# Editing a nanobody against YqfC

The target is the Bacillota sporulation protein YqfC, or possibly one domain of it: MKKRGIFSSELKENVVKAFELPPDLAYGSVLLSITGQNELLIENYRGILEYKDEHIRIQAKDCRILVVGKRLQIEYYTNEEMKIKGLIEQIIYEN

The starting binder is a 124-residue nanobody: QVQLVESVGGLVQPGDSLRLSCAASGPTDSILIVAWFRQVPGKEREFVSHINMLGITKYADSVEGRFTISRDSAKRTVYLQMNTLAPEDTAAYYCAASTVLYPNQYEPELYDSWGQGTLVTVSS

Predicted structure:
């Protein structure tokens, strides 16, 4: 399992800047939009708890979401949404 | 337990440059963001800059254009290049790290590991 922390030698160049919006933040329910098996858009998230190429853990208002797969990458994130690409195998709600 | 060690700071003149380093040890693979904060005695810690695992950098308005944050993954070290230093930059500088990435991560409470701090003095 490849680690994607700040000191990973496999860091991918990212052109997306974090936006400075008021953090009014993840009040609503988390929304997941899945395109095929390769793209997951997450809205109303609160934070990223773990980032590895085979799983990504996301904190939401009332749950945590574990995305399991292969070659997972966060393509971008903002105050309101993030996009995950890769091969998505499971999406698990952890309460 | 993540441990963070800042380089020795220094006494410099206005207009000088100084580079600080923050070396991380322990379970560093889970670190998602590293930041620099600074603190003048009697005041709260102030955000200076951070860099996250996607390479996205942010700077406080007071230092943007003068300071540059960067990383060396092989050395598990984050740097703060401070150019055009002014007396207002005199402070204790702290590196901080978090295993969680939040949007708008500018407050000290959002970081779970801290260095001991290093003093930078810019003579007036």
């Amino acid at each position: 399992m490849k680690k994607r922390g700040i000191f990973s030698s496999e860091l991918k160049e990212n052109v997306v800047k974090a936006f400075e919006l008021p953090p009014d933040l993840a009040y609503g329910s988390v929304l997941l939009s899945i395109t095929g098996q390769n793209e997951l858009l997450i809205e109303n998230y609160r934070g990223i708890l773990e980032y590895k190429d085979e799983h990504i853990r996301i904190q939401a208002k009332d749950c945590r979401i574990l995305v399991v797969g292969k070659r997972l990458q966060i393509e971008y994130y903002t105050n309101e949404e993030m996009k995950i690409k890769g091969l998505i195998e499971q999406i698990i709600y952890e309460n | 337990q993540v441990q963070l060690v800042e380089s020795v700071g220094g006494l410099v003149q206005p207009g000088d440059s100084l580079r600080l380093s923050c070396a991380a040890s322990g379970p560093t693979d889970s670190i998602l963001i590293v930041a620099w904060f600074r603190q003048v005695p009697g005041k709260e810690r102030e955000f200076v800059s951070h860099i996250n695992m996607l390479g996205i950098t942010k700077y406080a308005d007071s230092v943007e254009g003068r300071f540059t944050i960067s990383r060396d993954s092989a050395k598990r070290t984050v740097y703060l290049q401070m150019n055009t230093l002014a007396p207002e930059d005199t402070a204790a500088y702290y590196c901080a790290a978090s295993t969680v990435l939040y949007p708008n991560q500018y407050e000290p409470e959002l970081y779970d590991s801290w260095g001991q701090g290093t003093l930078v003095t810019v003579s007036s």

The site combines a target loop around Ile6 and Phe7 with strands carrying Ile48, Leu49, Tyr51 and Tyr77. The binder's CDR1 and framework surround that loop, CDR2 meets both tyrosines, and CDR3 pairs its backbone with Ile48. Numbering is sequential along each chain and follows no antibody scheme.

All structures and binding outcomes here are computed, not measured. Each step edits the parent, the best design so far.

## Step 1: V34M+M53F+V100T

Problem: What happens to binding with V34M+M53F+V100T?

Solution: Predicted binding decreases. The parent's Val34 rests on target Ile6, its Met53 on Gly5 and Tyr51, and its Val100 on Leu49. The variant cannot be placed reliably, and no single edit can be blamed.

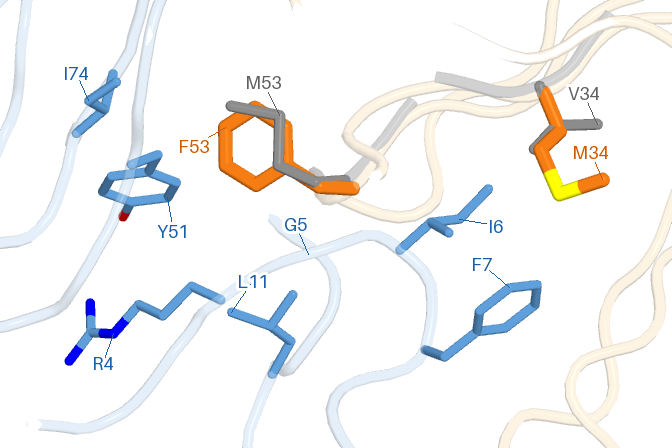
M53F and V34M near target Ile6 and Tyr51, with old side chains gray, new ones orange and target residues blue. These views use one predicted model apiece and draw its polar contacts as dashes; some don't hold up in repeat predictions, and the text doesn't count them.

## Step 2: I31W+M53N+Y102W

Problem: Does I31W+M53N+Y102W strengthen the binder's hold?

Solution: No, modelled binding weakens. Binder Ile31 lies against target Ile6, their backbones hydrogen-bonded, while binder Tyr102 only grazes Arg46 and Gly47. Added bulk or a polar residue 53 might interfere, but the new arrangement is uncertain.

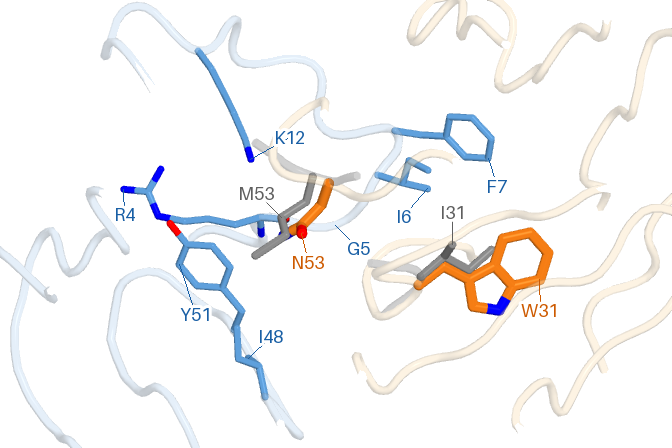
M53N and I31W near target Gly5, Ile6 and Tyr51.

## Step 3: P103V

Problem: Does P103V leave binding better or worse?

Solution: Worse, by prediction. Binder Pro103 nestles against target Tyr45 and Asn79. Valine yields no dependable pose, perhaps because proline's ring helps shape CDR3.

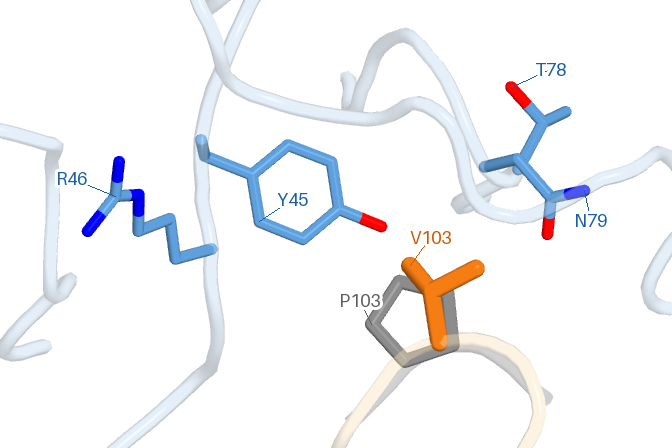
P103V laid onto the parent's pose, near target Tyr45 and Asn79.

## Step 4: T28I+L54E+N104D

Problem: How does binding respond to T28I+L54E+N104D?

Solution: It is expected to decrease. Binder Thr28 and Leu54 contact target Phe7 and Tyr77, respectively, and binder Asn104 hydrogen-bonds to Asn79 and the Leu21 backbone. The new contacts are unclear, though burying negative charges could be costly.

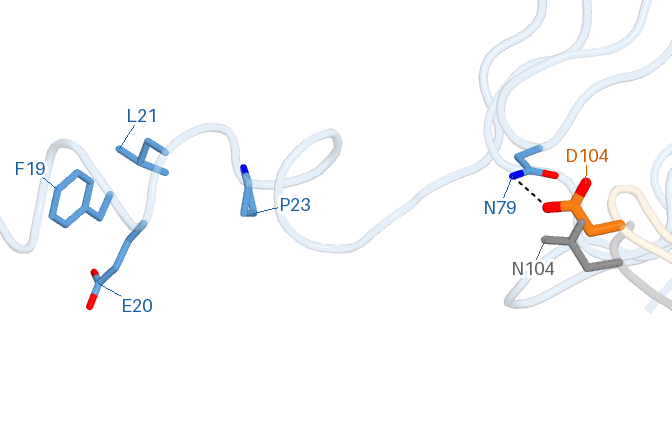
N104D near target Leu21 and Asn79.

## Step 5: T28Y+L32P+L101Y

Problem: Does T28Y+L32P+L101Y tighten binding?

Solution: No, computed binding weakens. The parent's Leu101 sits against target Ile48 and Tyr77, and its Leu32 brushes the site. No trustworthy pose emerges. Proline may distort CDR1, or either new tyrosine may fit poorly.

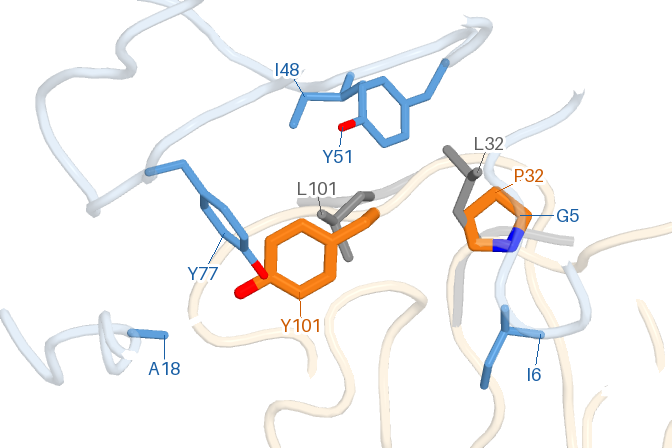
L101Y and L32P laid onto the parent's pose, near target Ile48 and Tyr77.

## Step 6: E107Q

Problem: Is binding better or worse with E107Q?

Solution: Neither; predicted binding is about equal. Binder Glu107 has no lasting target contact, and glutamine only skims target Pro23, so this charge seems to matter little. The parent stays.

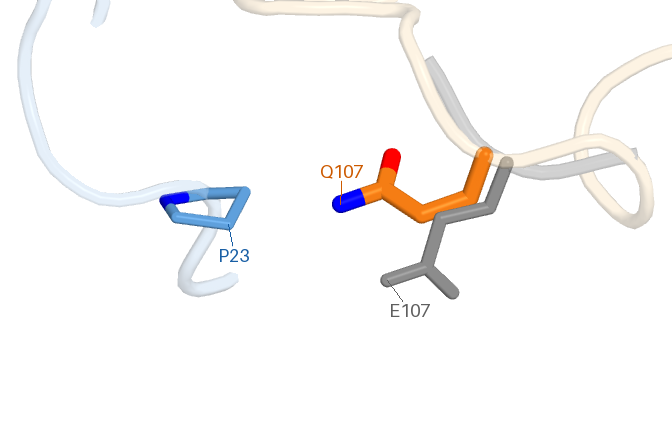
E107Q near target Pro23.

## Step 7: I31Y+M53W+L54W

Problem: What does I31Y+M53W+L54W do to binding?

Solution: Modelled binding drops. Large rings replace the binder's aliphatic side chains against target Gly5, Ile6, Tyr51 and Tyr77. Crowding is plausible, but there is no reliable structure to confirm it.

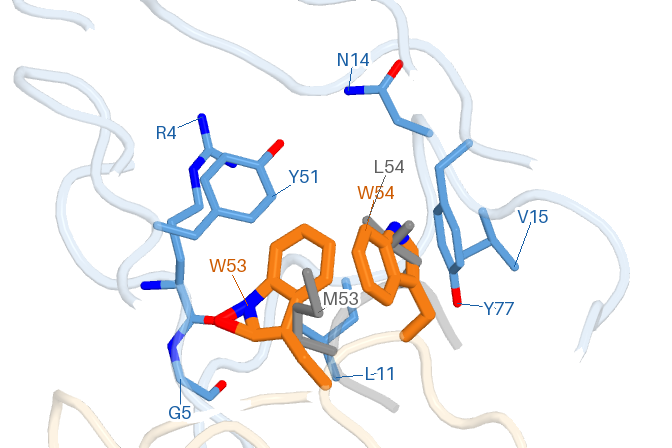
M53W and L54W near target Tyr51 and Tyr77.

## Step 8: M53F

Problem: Does M53F alone strengthen binding?

Solution: No, it is predicted to weaken, and the binder's placement becomes uncertain. Flexible methionine may settle against target Gly5 and Tyr51 in a way a rigid ring cannot.

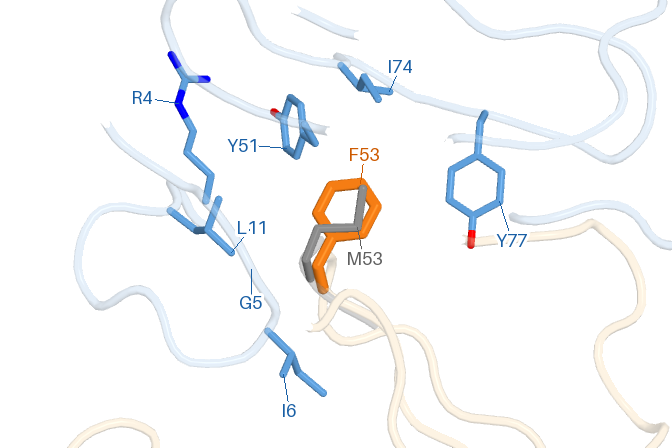
M53F near target Gly5 and Tyr51.

## Step 9: V34S

Problem: Does the V34S variant bind better or worse than the parent?

Solution: Better, by prediction, so V34S is carried forward. Valine presses on target Ile6, whereas serine hardly reaches it. Elsewhere, binder Leu32 settles onto target Ile48, and binder Tyr106 loses its hydrogen bond to Glu20. The smaller side chain may let its neighbors seat more closely.

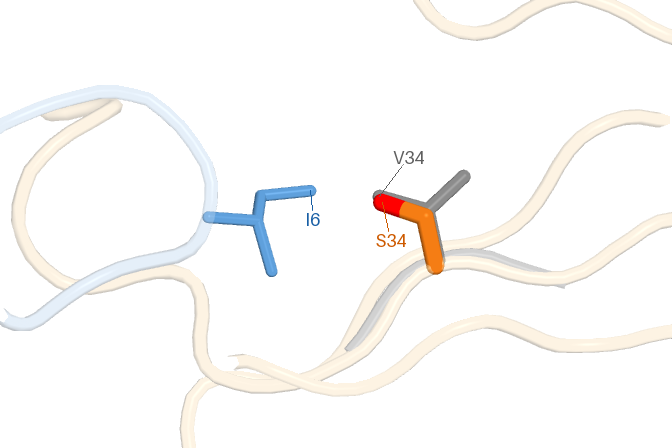
V34S near target Ile6, with the old binder laid onto the new pose.

## Step 10: D29Q+L101W+E107Q

Problem: What happens when D29Q+L101W+E107Q goes in?

Solution: Predicted binding falls sharply. The parent's Asp29 only grazes target Gly5, its Leu101 engages Ile48 and Tyr77, and its Glu107 has no steady partner. With the variant's pose unresolved, the contacts do not explain the drop.

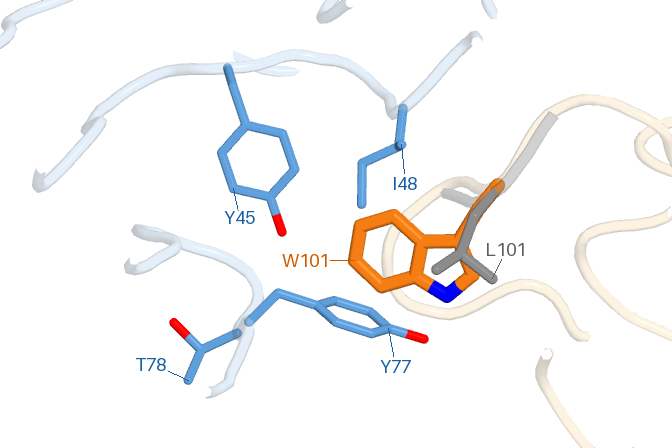
L101W laid onto the parent's pose, near target Tyr45, Ile48 and Tyr77.

## Step 11: L101I

Problem: Does L101I improve the binder's grip?

Solution: No, computed binding weakens. Isoleucine keeps the backbone hydrogen bond to target Ile48 and the packing against Ile48 and Tyr77, but the pose shifts. Branching closer to the backbone may suit this spot less well.

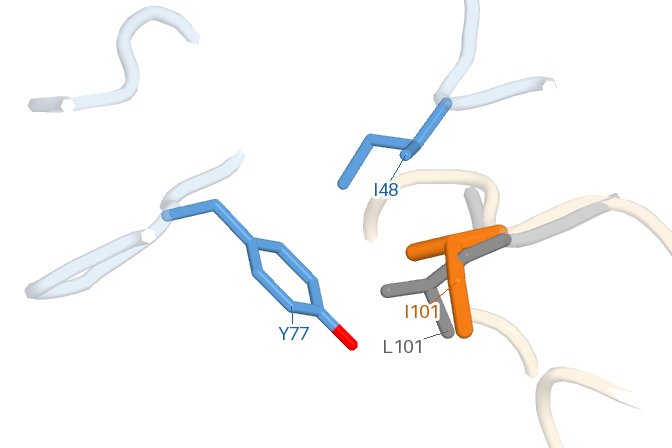
L101I near target Ile48 and Tyr77, with the old binder laid onto the new pose.

## Step 12: V100T+L101W+E107Q

Problem: Is binding better or worse after V100T+L101W+E107Q?

Solution: Far better, by prediction, and this becomes the parent. Binder Trp101 keeps leucine's contacts and also reaches target Tyr45. Binder Thr100 meets Leu49 as valine does, and Gln107 has no steady contact. Binder Ile56 and Tyr102 gain packing against target Tyr77 and Gly47, respectively.

The broad indole ring plausibly helps, but cannot take sole credit: step 10 also includes L101W+E107Q, with D29Q instead of V100T.

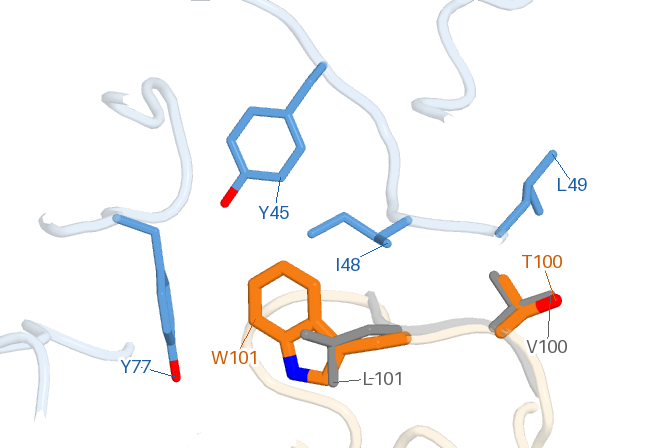
L101W and V100T near target Tyr45 and Leu49, with the old binder laid onto the new pose.

## Step 13: S34G+T100S+W101F

Problem: How does S34G+T100S+W101F affect binding?

Solution: Modelled binding decreases. All three binder residues shrink: Phe101 loses target Tyr45, Ser100 only brushes target Ile48 and Leu49, and Gly34 still skims target Ile6. A new contact between binder Lys58 and target Glu20 apparently fails to offset the lost packing.

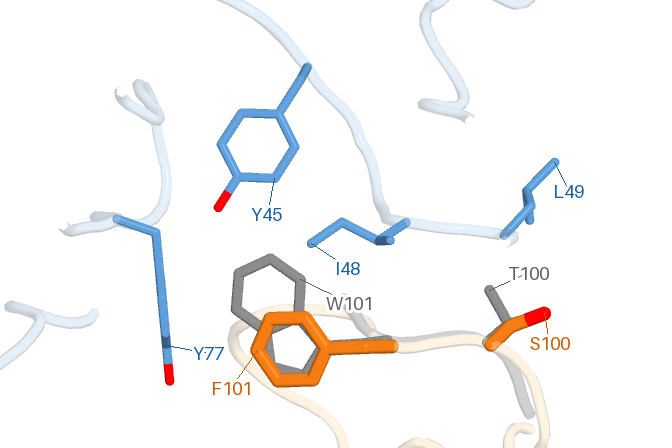
W101F and T100S near target Tyr45, Ile48 and Leu49.

## Step 14: T100I+W101L+Y102R

Problem: Does T100I+W101L+Y102R strengthen binding?

Solution: No, predicted binding is much weaker. Binder Ile100 retains target Leu49, but Leu101 gives up target Tyr45, and Arg102 trades packing on target Gly47 for glancing contact with Arg46 and Tyr77. Binder Ile31 and Ile56 also lose target Phe7 and Tyr77, respectively, suggesting loosening beyond CDR3.

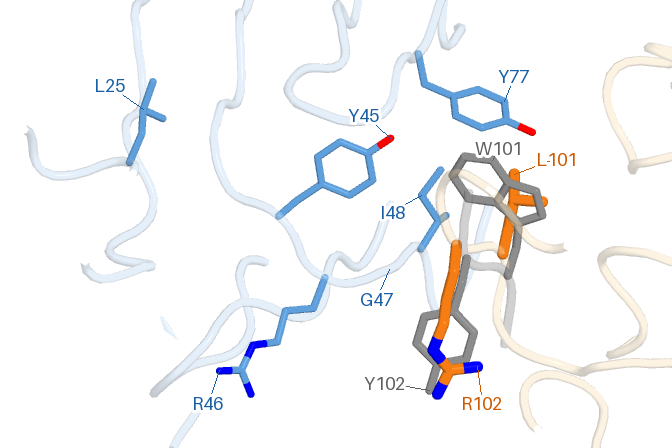
W101L and Y102R near target Tyr45, Arg46 and Gly47.

## Step 15: L32R

Problem: With L32R, does the binder hold the target more or less firmly than the parent does?

Solution: Far less firmly, as computed. Binder Leu32 leans on target Ile48, and arginine gives no convincing pose. A long, charged side chain probably suits this hydrophobic contact poorly.

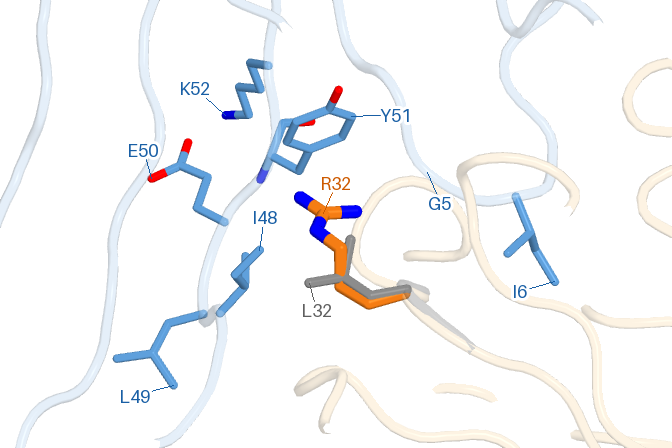
L32R laid onto the parent's pose, near target Ile48 and Tyr51.

## Step 16: L54K

Problem: What happens to binding with L54K?

Solution: It is expected to fall steeply. Binder Leu54 lies against target Tyr51, Ile74 and Tyr77. In a different pose, lysine hydrogen-bonds to the target's Ile74 backbone and contacts Glu75 and Tyr77. That seems a poor exchange for leucine's hydrophobic fit.

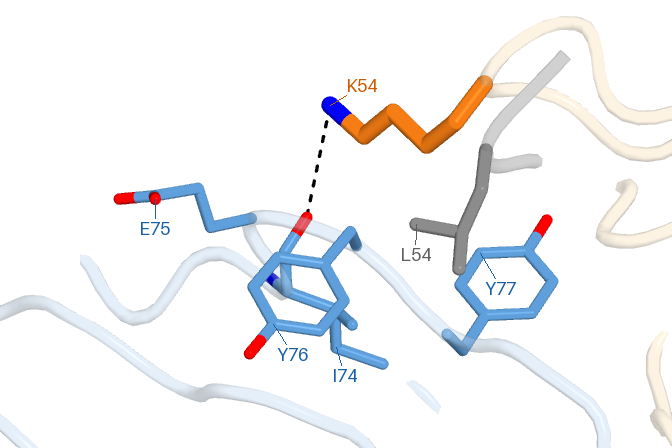
L54K near target Ile74, Glu75 and Tyr77, with the old binder laid onto the new pose.

## Step 17: Y102P

Problem: Does Y102P strengthen the binder's hold?

Solution: No, modelled binding is far weaker. Binder Tyr102 covers target Gly47, while the variant cannot be positioned with confidence. Proline removes the aromatic surface and may strain the neighboring backbone pairing with target Ile48.

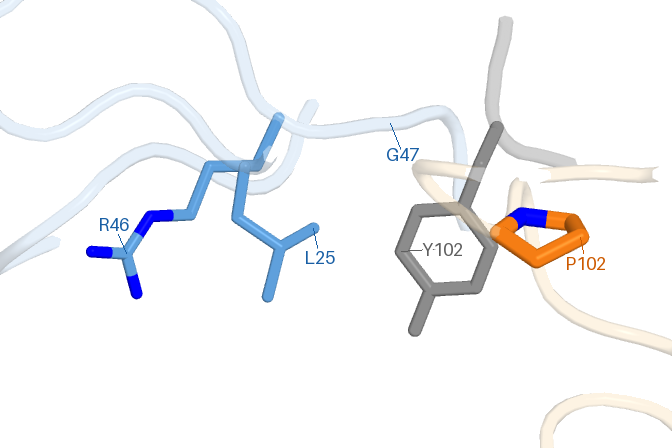
Y102P laid onto the parent's pose, near target Arg46 and Gly47.

## What this target wants

The best design comes from step 12 and carries V34S+V100T+L101W+E107Q. It is predicted to bind far better than the start, with moderate confidence in its interface.

Its sequence is: QVQLVESVGGLVQPGDSLRLSCAASGPTDSILISAWFRQVPGKEREFVSHINMLGITKYADSVEGRFTISRDSAKRTVYLQMNTLAPEDTAAYYCAASTTWYPNQYQPELYDSWGQGTLVTVSS

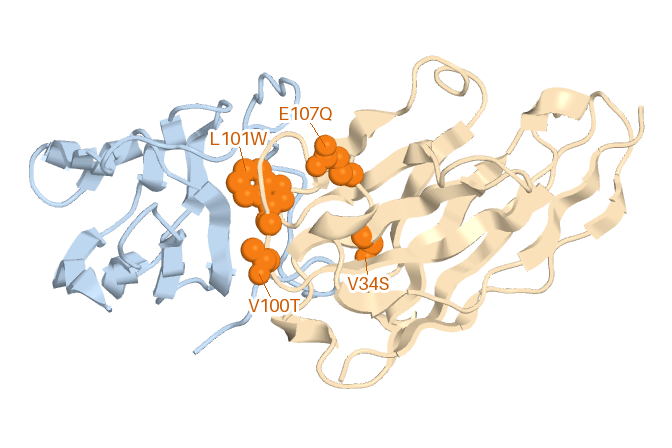
The final complex, with the target pale blue, the binder pale orange and side chains changed from the start as orange spheres.

The predictions favor hydrophobic packing around backbone hydrogen bonds, which link binder Ile31 to target Ile6 and binder Trp101 to target Ile48. Binder Thr28, Ile31 and framework residues Ala24, Ser73, Arg76 and Val78 enclose target Phe7. Binder Asn52 and Asn104 add hydrogen bonds to target Tyr77 and Asn79, respectively.

On the binder, single edits support leucine at 32 and 54, a small serine at 34, flexible methionine at 53, tyrosine at 102 and proline at 103. Tryptophan at 101, spanning target Tyr45, Ile48 and Tyr77, is favored in combination with binder Thr100 and Gln107, with Asp29 retained.

The predictions argue against positive charge at binder positions 32 and 54, aromatic rings at 53, isoleucine at 101 and proline at 102.